User: The target is a ChrR-like cupin domain-containing protein: MTHEPNHPNGTDHLPWAEVSPGFSLKLLRGEADGDTRALLLRLEPGTLVPRHRHEGEVHALNLAGHRKLLDTGEVVGPGGYVYEPAGNEDSWMAVGDEPVVVFVTVRGAMETLGADGGVAERSTTAGIAEYYRGVLARHGAGR

The starting design is a 63-residue minibinder: PKREEIRAELKRMLAELMEAAKDYPQYDQYVAHIKKLIKTGEFKFARYYIQNVMRFIEKLKAQ

Computed backbone of the complex, before any changes:
């Protein structure tokens, strides 16, 4: 049995799992051994993604809505691609009136920073996978 | 209600959030964001954020 099947007809059958205020995800595939994951992210209008650091690289493809990269002021819309190298720090937010949807691949932990610049929270593939399994179980039980 | 009455209510709500969040540095940046939203008059988003960040903090305290 595979843990993460393909979704050739789309992902509407997968629940959006809220992980922080206004920020939800779908786990499309997680490989805990390499700490890699493919996700869909959704941000409600005005949602902040606080300053964070990625241990590994990120590839992001905007599918819907517009998000602003706060360090550069760049606004990324549908079809826009962003690359973040290992060690990158970034913050960004949803702008405009429509939800933002982004496909991302992430390698390594993501660390949310506190006001002092220290690590306030750490997110990994294994942690997301455990959380999402619980969301899937509740989603299936409510059928 | 007048905009200044709404702003005052939101500042009181933010003060409650700041007290709740003082041991949770992962929310420092949300507090800063909410302050900006109140300053610029984005009251609907400010209220939304205060309520949702508080909800997340309460879940952590309940663990």

Where do they meet?

Advisor: Binder helices 2 and 3 lie against target strands and loops around Glu18 to Gly22, Glu44 to Pro50 and Met93 to Asp97. All structures and binding outcomes here are computed, not measured.

User: Each step is compared with the current lead, initially the starting design. Would Y30W+Y49D hold the target more firmly?

Advisor: Binder Tyr30 rests against target Pro21 and Pro50, while Tyr49 contacts target Pro21 and Thr47 and hydrogen-bonds to the Leu48 backbone. The predicted hold is far weaker, with no reliable pose. Extra bulk or charge beside the prolines could be responsible.

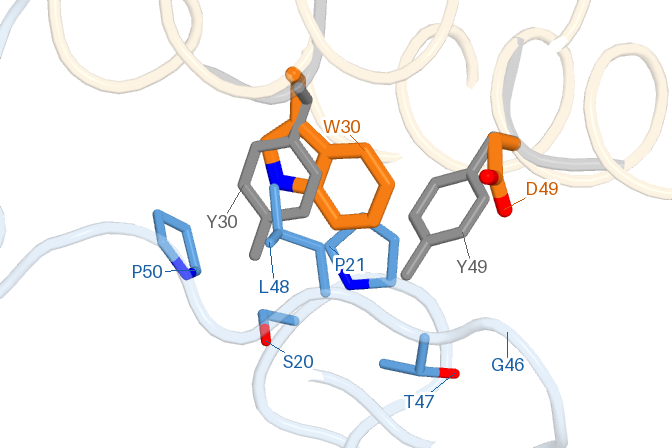
Y30W+Y49D overlaid on the earlier pose near target Pro21, Thr47 and Pro50, with old side chains gray, new ones orange and target residues blue. These views use one predicted model apiece and draw its polar contacts as dashes; the discussion ignores those that don't recur across predictions.

User: Is H33Q+F56W an improvement?

Advisor: Binder His33 contacts target Leu48 and Met93 and hydrogen-bonds to the Gly46 backbone; Phe56 covers target Glu18 through Pro21. The prediction is a step backward. The placement is uncertain, so neither mutation can be singled out.

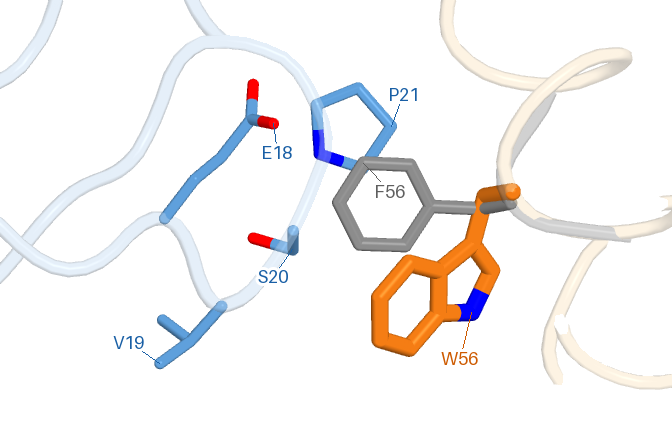
F56W overlaid on the earlier pose beside target Glu18 through Pro21.

User: Is Y30W+F56K bad news for binding?

Advisor: Both original rings touch target Pro21. Predicted binding suffers badly, and no dependable pose emerges. The pair may spoil the aromatic packing around that proline.

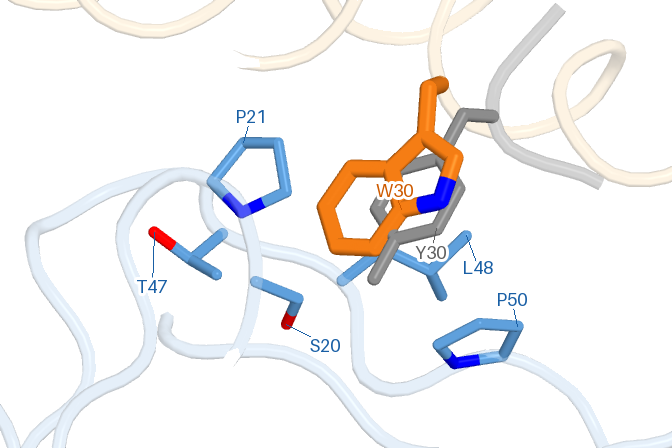
Y30W near target Pro21, Leu48 and Pro50.

User: What happens to affinity with Y30K+F45M?

Advisor: Binder Tyr30 meets target Pro21 and Pro50, and Phe45 meets target Pro45. Predicted affinity falls sharply, with no clear pose. Charged lysine is plausibly a poor substitute for a ring against prolines.

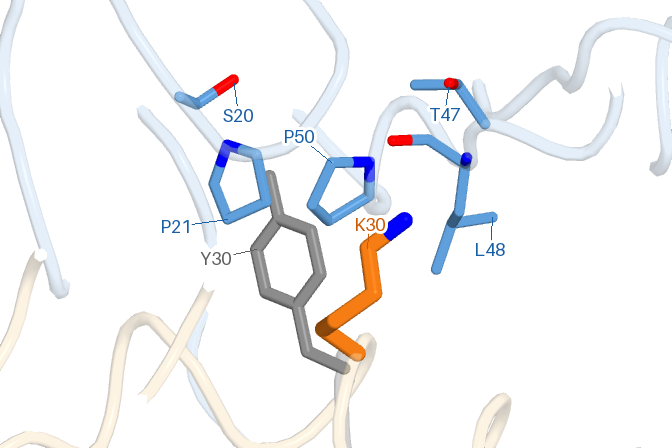
Y30K overlaid on the earlier pose near target Pro21 and Pro50.

User: Does Y30F+V53T retain less affinity?

Advisor: Binder Tyr30 and Val53 share target Pro21. The variant is predicted to retain far less and cannot be placed reliably. Either losing tyrosine's hydroxyl or making position 53 polar might explain it.

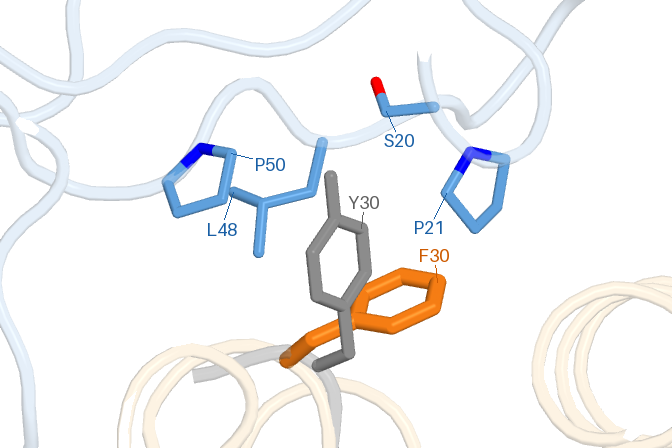
Y30F overlaid on the earlier pose near target Pro21, Leu48 and Pro50.

User: Any binding benefit from F45I?

Advisor: Phe45, on binder helix 3, leans on target Pro45. Neither benefit nor harm is predicted, so the starting design stays. Isoleucine finds no lasting contact and binder His33 loses target Met93, suggesting these contacts add little here.

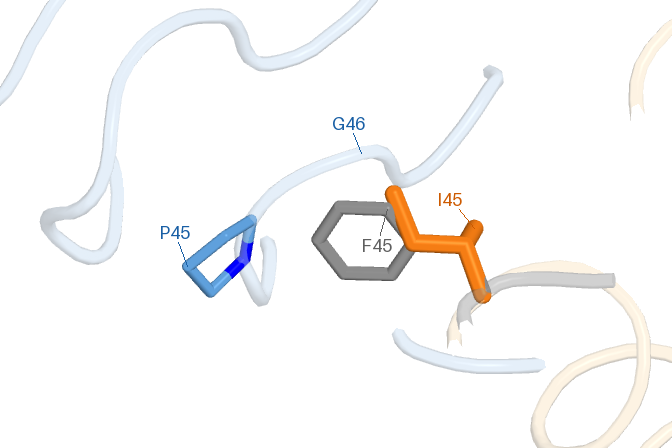
F45I beside target Pro45 and Gly46.

User: Would Y27M give a firmer hold?

Advisor: Tyr27, on binder helix 2, has no consistent target contact. The predicted hold is far firmer, and this becomes the current lead. Methionine only grazes target Pro21, but binder Lys44 gains a salt bridge to target Asp97, and Phe45 reaches target Met93 and Val95. Binder Asp28 and Gln29 lose some contacts. The benefit may come indirectly, from how the binder settles.

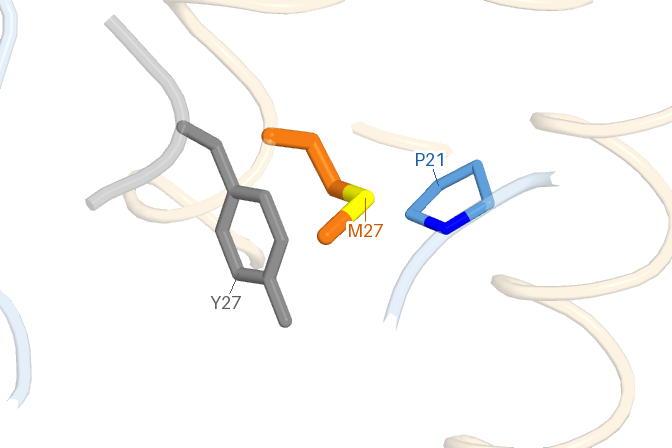
Y27M near target Pro21.

User: Does L37H+F56V improve on the current lead?

Advisor: Binder Leu37 brushes target Gly46 and Met93, while Phe56 spans target Glu18 through Pro21. This is a large predicted setback, without a trustworthy pose. Valine may be too small to cover that stretch, though histidine could also hurt.

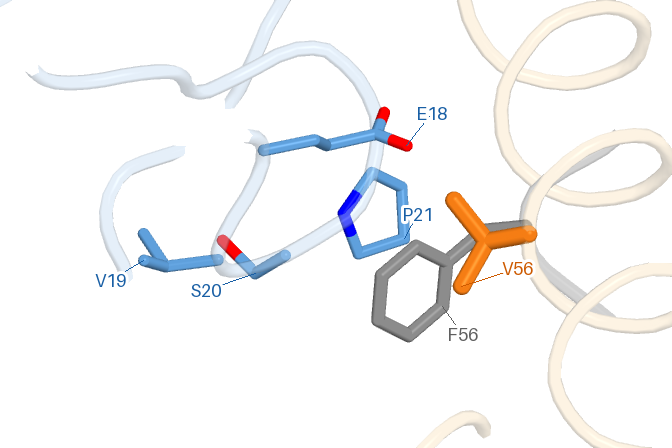
F56V overlaid on the earlier pose beside target Glu18 through Pro21.

User: Is H33K bad news?

Advisor: Binder His33 hydrogen-bonds to the target's Gly46 backbone and lies against Leu48 and Met93. Modelled binding suffers greatly. Lysine keeps the packing but loses the bond, and binder Phe45 loses target Met93 and Val95. A flexible, charged chain probably suits this nonpolar patch poorly.

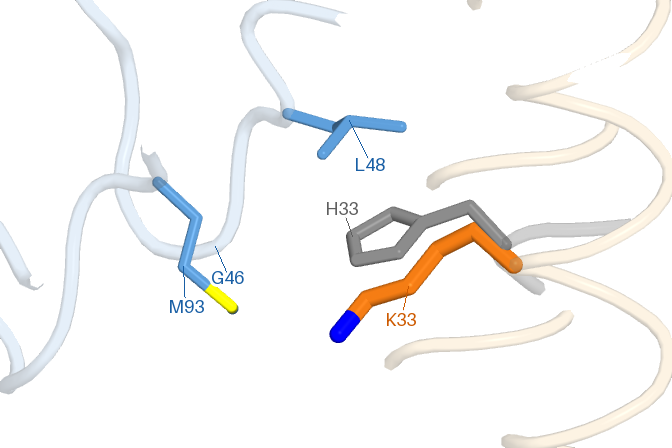
H33K beside target Gly46, Leu48 and Met93.

User: What does F45L+K59F do to affinity?

Advisor: Binder Phe45 now contacts target Pro45, Gly46, Met93, Val95 and Gly96; Lys59 forms a salt bridge with target Glu18. Computed affinity falls. Leucine keeps only target Pro45 and Gly46, Phe59 finds no steady partner, and binder Lys44 also loses its bridge. Losing both charge pairs is a likely cost.

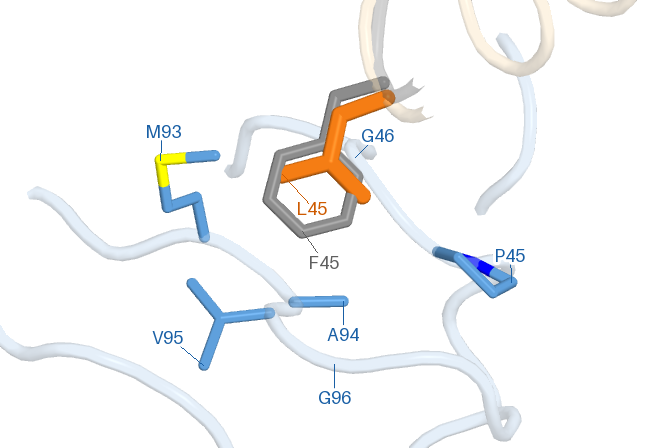
F45L near target Pro45, Met93 and Val95.

User: Does K44Y+Y49M retain less affinity?

Advisor: Binder Lys44 pairs with target Asp97, and Tyr49 touches target Pro21 and Thr47. The variant is expected to retain less. Tyr44 only skims target Asp97, Met49 contacts target Thr47 and Leu48, and binder His33 loses its hydrogen bond. The missing salt bridge may contribute.

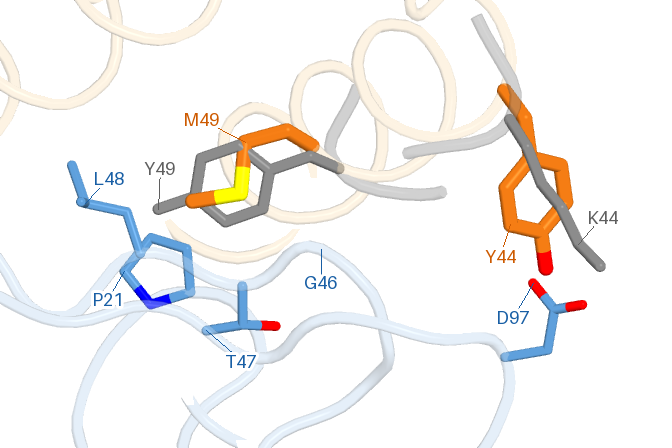
K44Y+Y49M near target Thr47, Leu48 and Asp97.

User: Any benefit from Q29V+F45L?

Advisor: Binder Gln29 meets target Pro50, and Phe45 covers the patch around target Pro45 and Val95. There is a predicted benefit, and both mutations carry forward. Val29 keeps target Pro50, while Leu45 touches target Pro45, Gly46 and Val95. Nonpolar valine may suit the proline better, though its effect is not isolated.

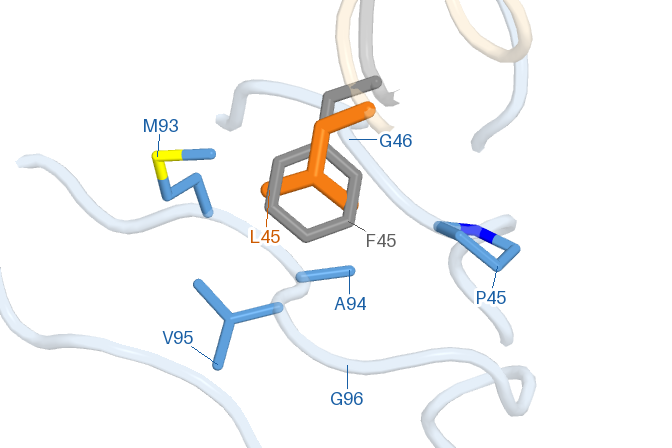
F45L beside target Pro45, Gly46 and Val95.

User: Would H33V+K44H hold more firmly?

Advisor: Binder His33 engages target Gly46, Leu48 and Met93, and Lys44 bridges to target Asp97. The modelled hold is far weaker and the pose unresolved. Valine's side chain cannot hydrogen-bond and histidine is mostly neutral, so both sites may suffer.

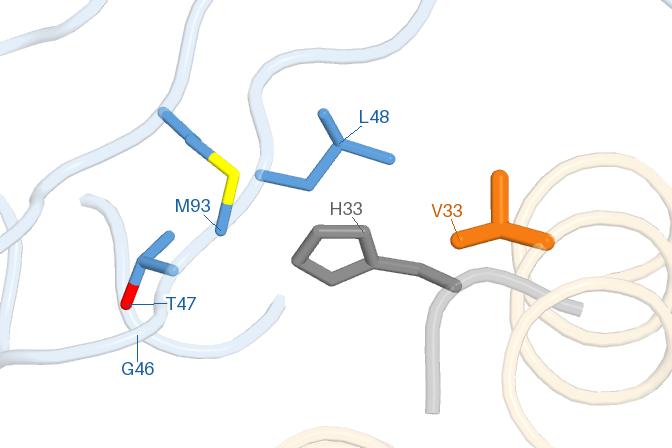
H33V near target Gly46, Leu48 and Met93.

User: Is T40D+Y49S an improvement?

Advisor: Binder Thr40 has no steady target partner; Tyr49 contacts target Pro21, Gly46 and Thr47. The predicted improvement is large, making this the current lead. Asp40 also lacks a partner, and Ser49 just brushes target Gly46. However, binder Met27, Tyr30 and Leu45 gain packing against target Pro21, Leu48 and Met93, respectively. Binder His33 loses its hydrogen bond, and Leu45 leaves target Pro45 and Gly46. A smaller residue at 49 may let the helices seat better, though Asp40 could contribute.

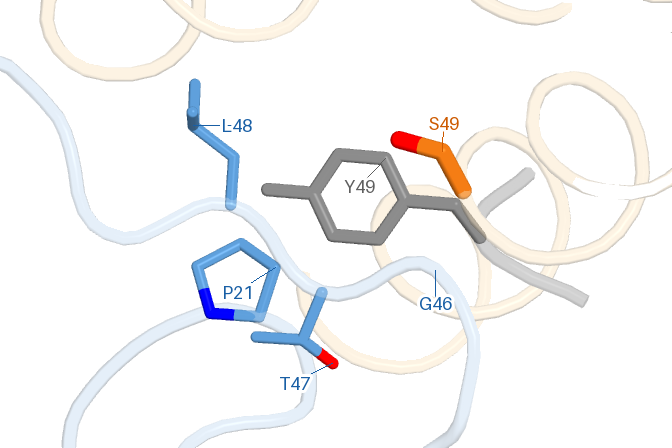
Y49S near target Pro21, Gly46 and Thr47.

User: Is Y48W bad news?

Advisor: Binder Tyr48 rests on target Pro45 and hydrogen-bonds to Asp97. The prediction is neutral, so tyrosine stays. Tryptophan spreads over target Pro45, Gly46, Gly96 and Asp97, perhaps offsetting the loss of that bond and of binder Lys44's salt bridge.

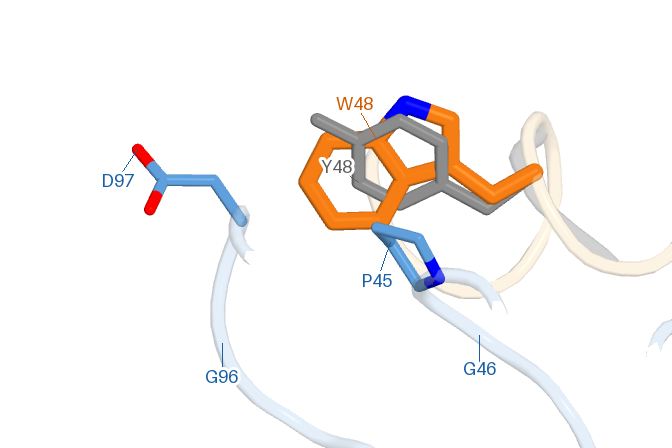
Y48W beside target Pro45, Gly46, Gly96 and Asp97.

User: What happens to affinity with Y30R+V53A?

Advisor: Binder Tyr30 now contacts target Pro21, Leu48 and Pro50, and Val53 meets target Pro21. Predicted affinity falls. Arginine loses target Leu48 and alanine hardly reaches Pro21. The thinner packing probably outweighs a new hydrogen bond from binder Ser49 to the target's Gly46 backbone.

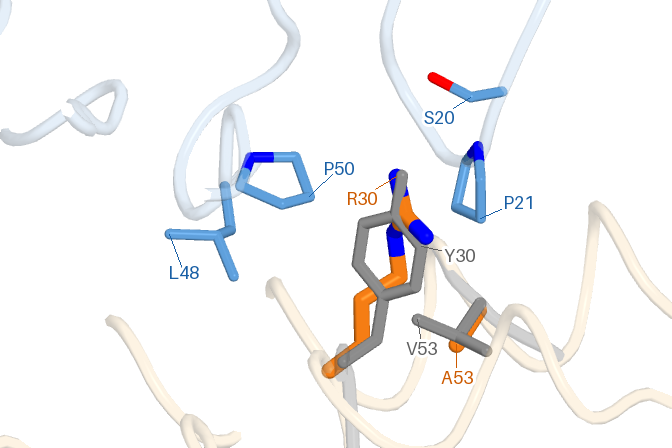
Y30R+V53A near target Pro21, Leu48 and Pro50.

User: Does L45M+S49G retain less affinity?

Advisor: Binder Leu45 sits against target Met93 and Val95, while Ser49 grazes target Gly46. Computed affinity is about the same, and the current lead stands. Methionine adds target Gly96, and glycine still grazes Gly46. Binder Asn52 gains target Pro21 as His33 loses target Met93. Serine's hydroxyl appears dispensable.

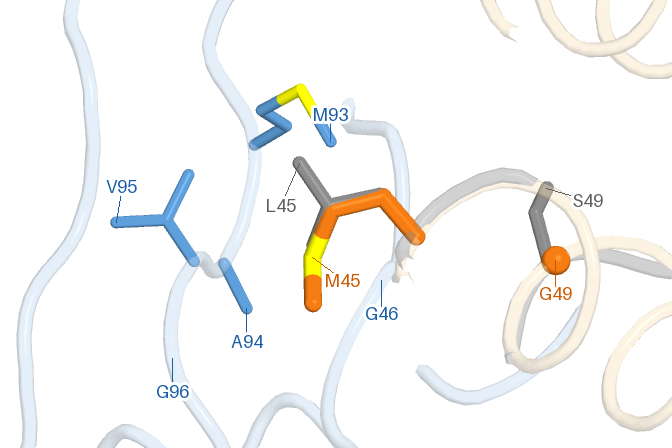
L45M+S49G near target Gly46, Met93 and Val95.

User: Any benefit from L37V+K59Y?

Advisor: Binder Leu37 contacts target Met93, and Lys59 pairs with target Glu18. This step is a predicted liability. Neither replacement keeps a steady contact, probably because valine is shorter and tyrosine is uncharged.

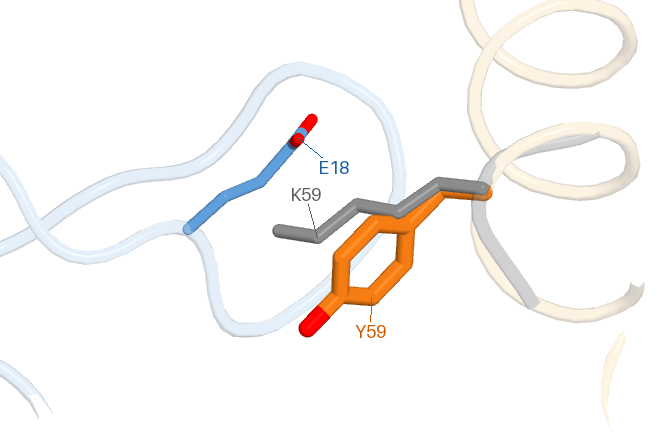
K59Y near target Glu18.

User: Would M27G hold more firmly?

Advisor: Binder Met27 now lies against target Pro21. The predicted hold is weaker. Glycine loses that contact and the pose changes; its flexibility may also loosen helix 2.

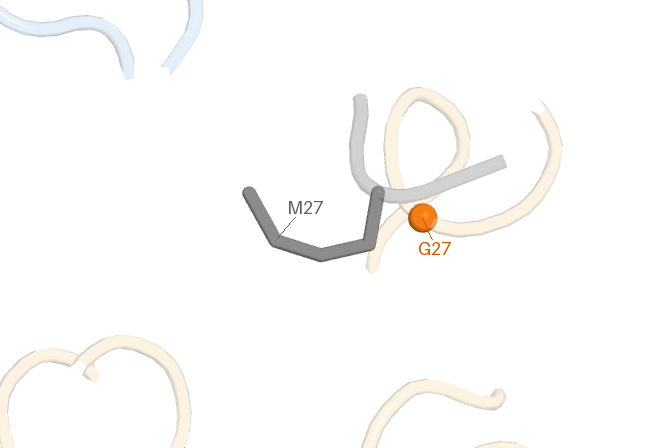
M27G, with the old binder overlaid on the new pose and no target residue close enough to draw.

User: Which design ranks best, and what does this target want?

Advisor: The best carries Y27M+Q29V+T40D+F45L+Y49S. It is predicted to bind far better than the start, with a confidently modelled interface: PKREEIRAELKRMLAELMEAAKDYPQMDVYVAHIKKLIKDGEFKLARYSIQNVMRFIEKLKAQ

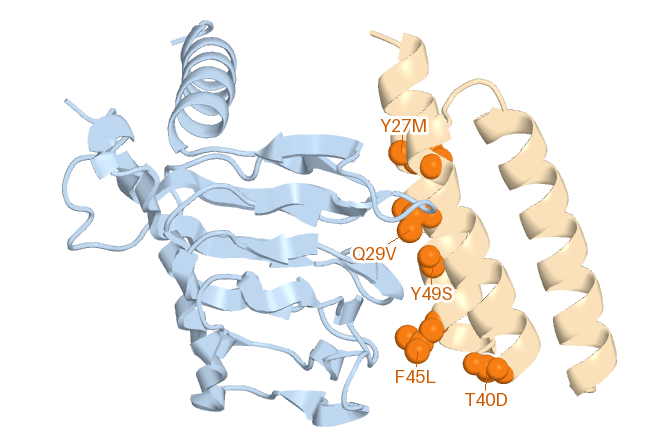
The final complex, with the target pale blue, the binder pale orange and side chains that differ from the start as orange spheres.

The predictions favor nonpolar packing around target Pro21 from binder Met27, Tyr30, Val53 and Phe56, with Val29 against target Pro50. The target's Leu48, Met93 and Val95 patch suits binder His33, Leu37 and a hydrophobic residue such as leucine or methionine at 45. A small residue at binder position 49 appears to fit, though it succeeds only in designs that also carry Asp40.

For polar contacts, they favor binder Lys44 and Lys59 opposite target Asp97 and Glu18. Binder Tyr48 adds a hydrogen bond to target Asp97, and Asn52 bonds to target Thr47 and the Pro45 backbone.

They disfavor lysine at binder position 33 and glycine at 27. Replacing Tyr30, Leu37, Val53, Phe56 or either bridging lysine also looks costly, although that evidence comes only from paired mutations.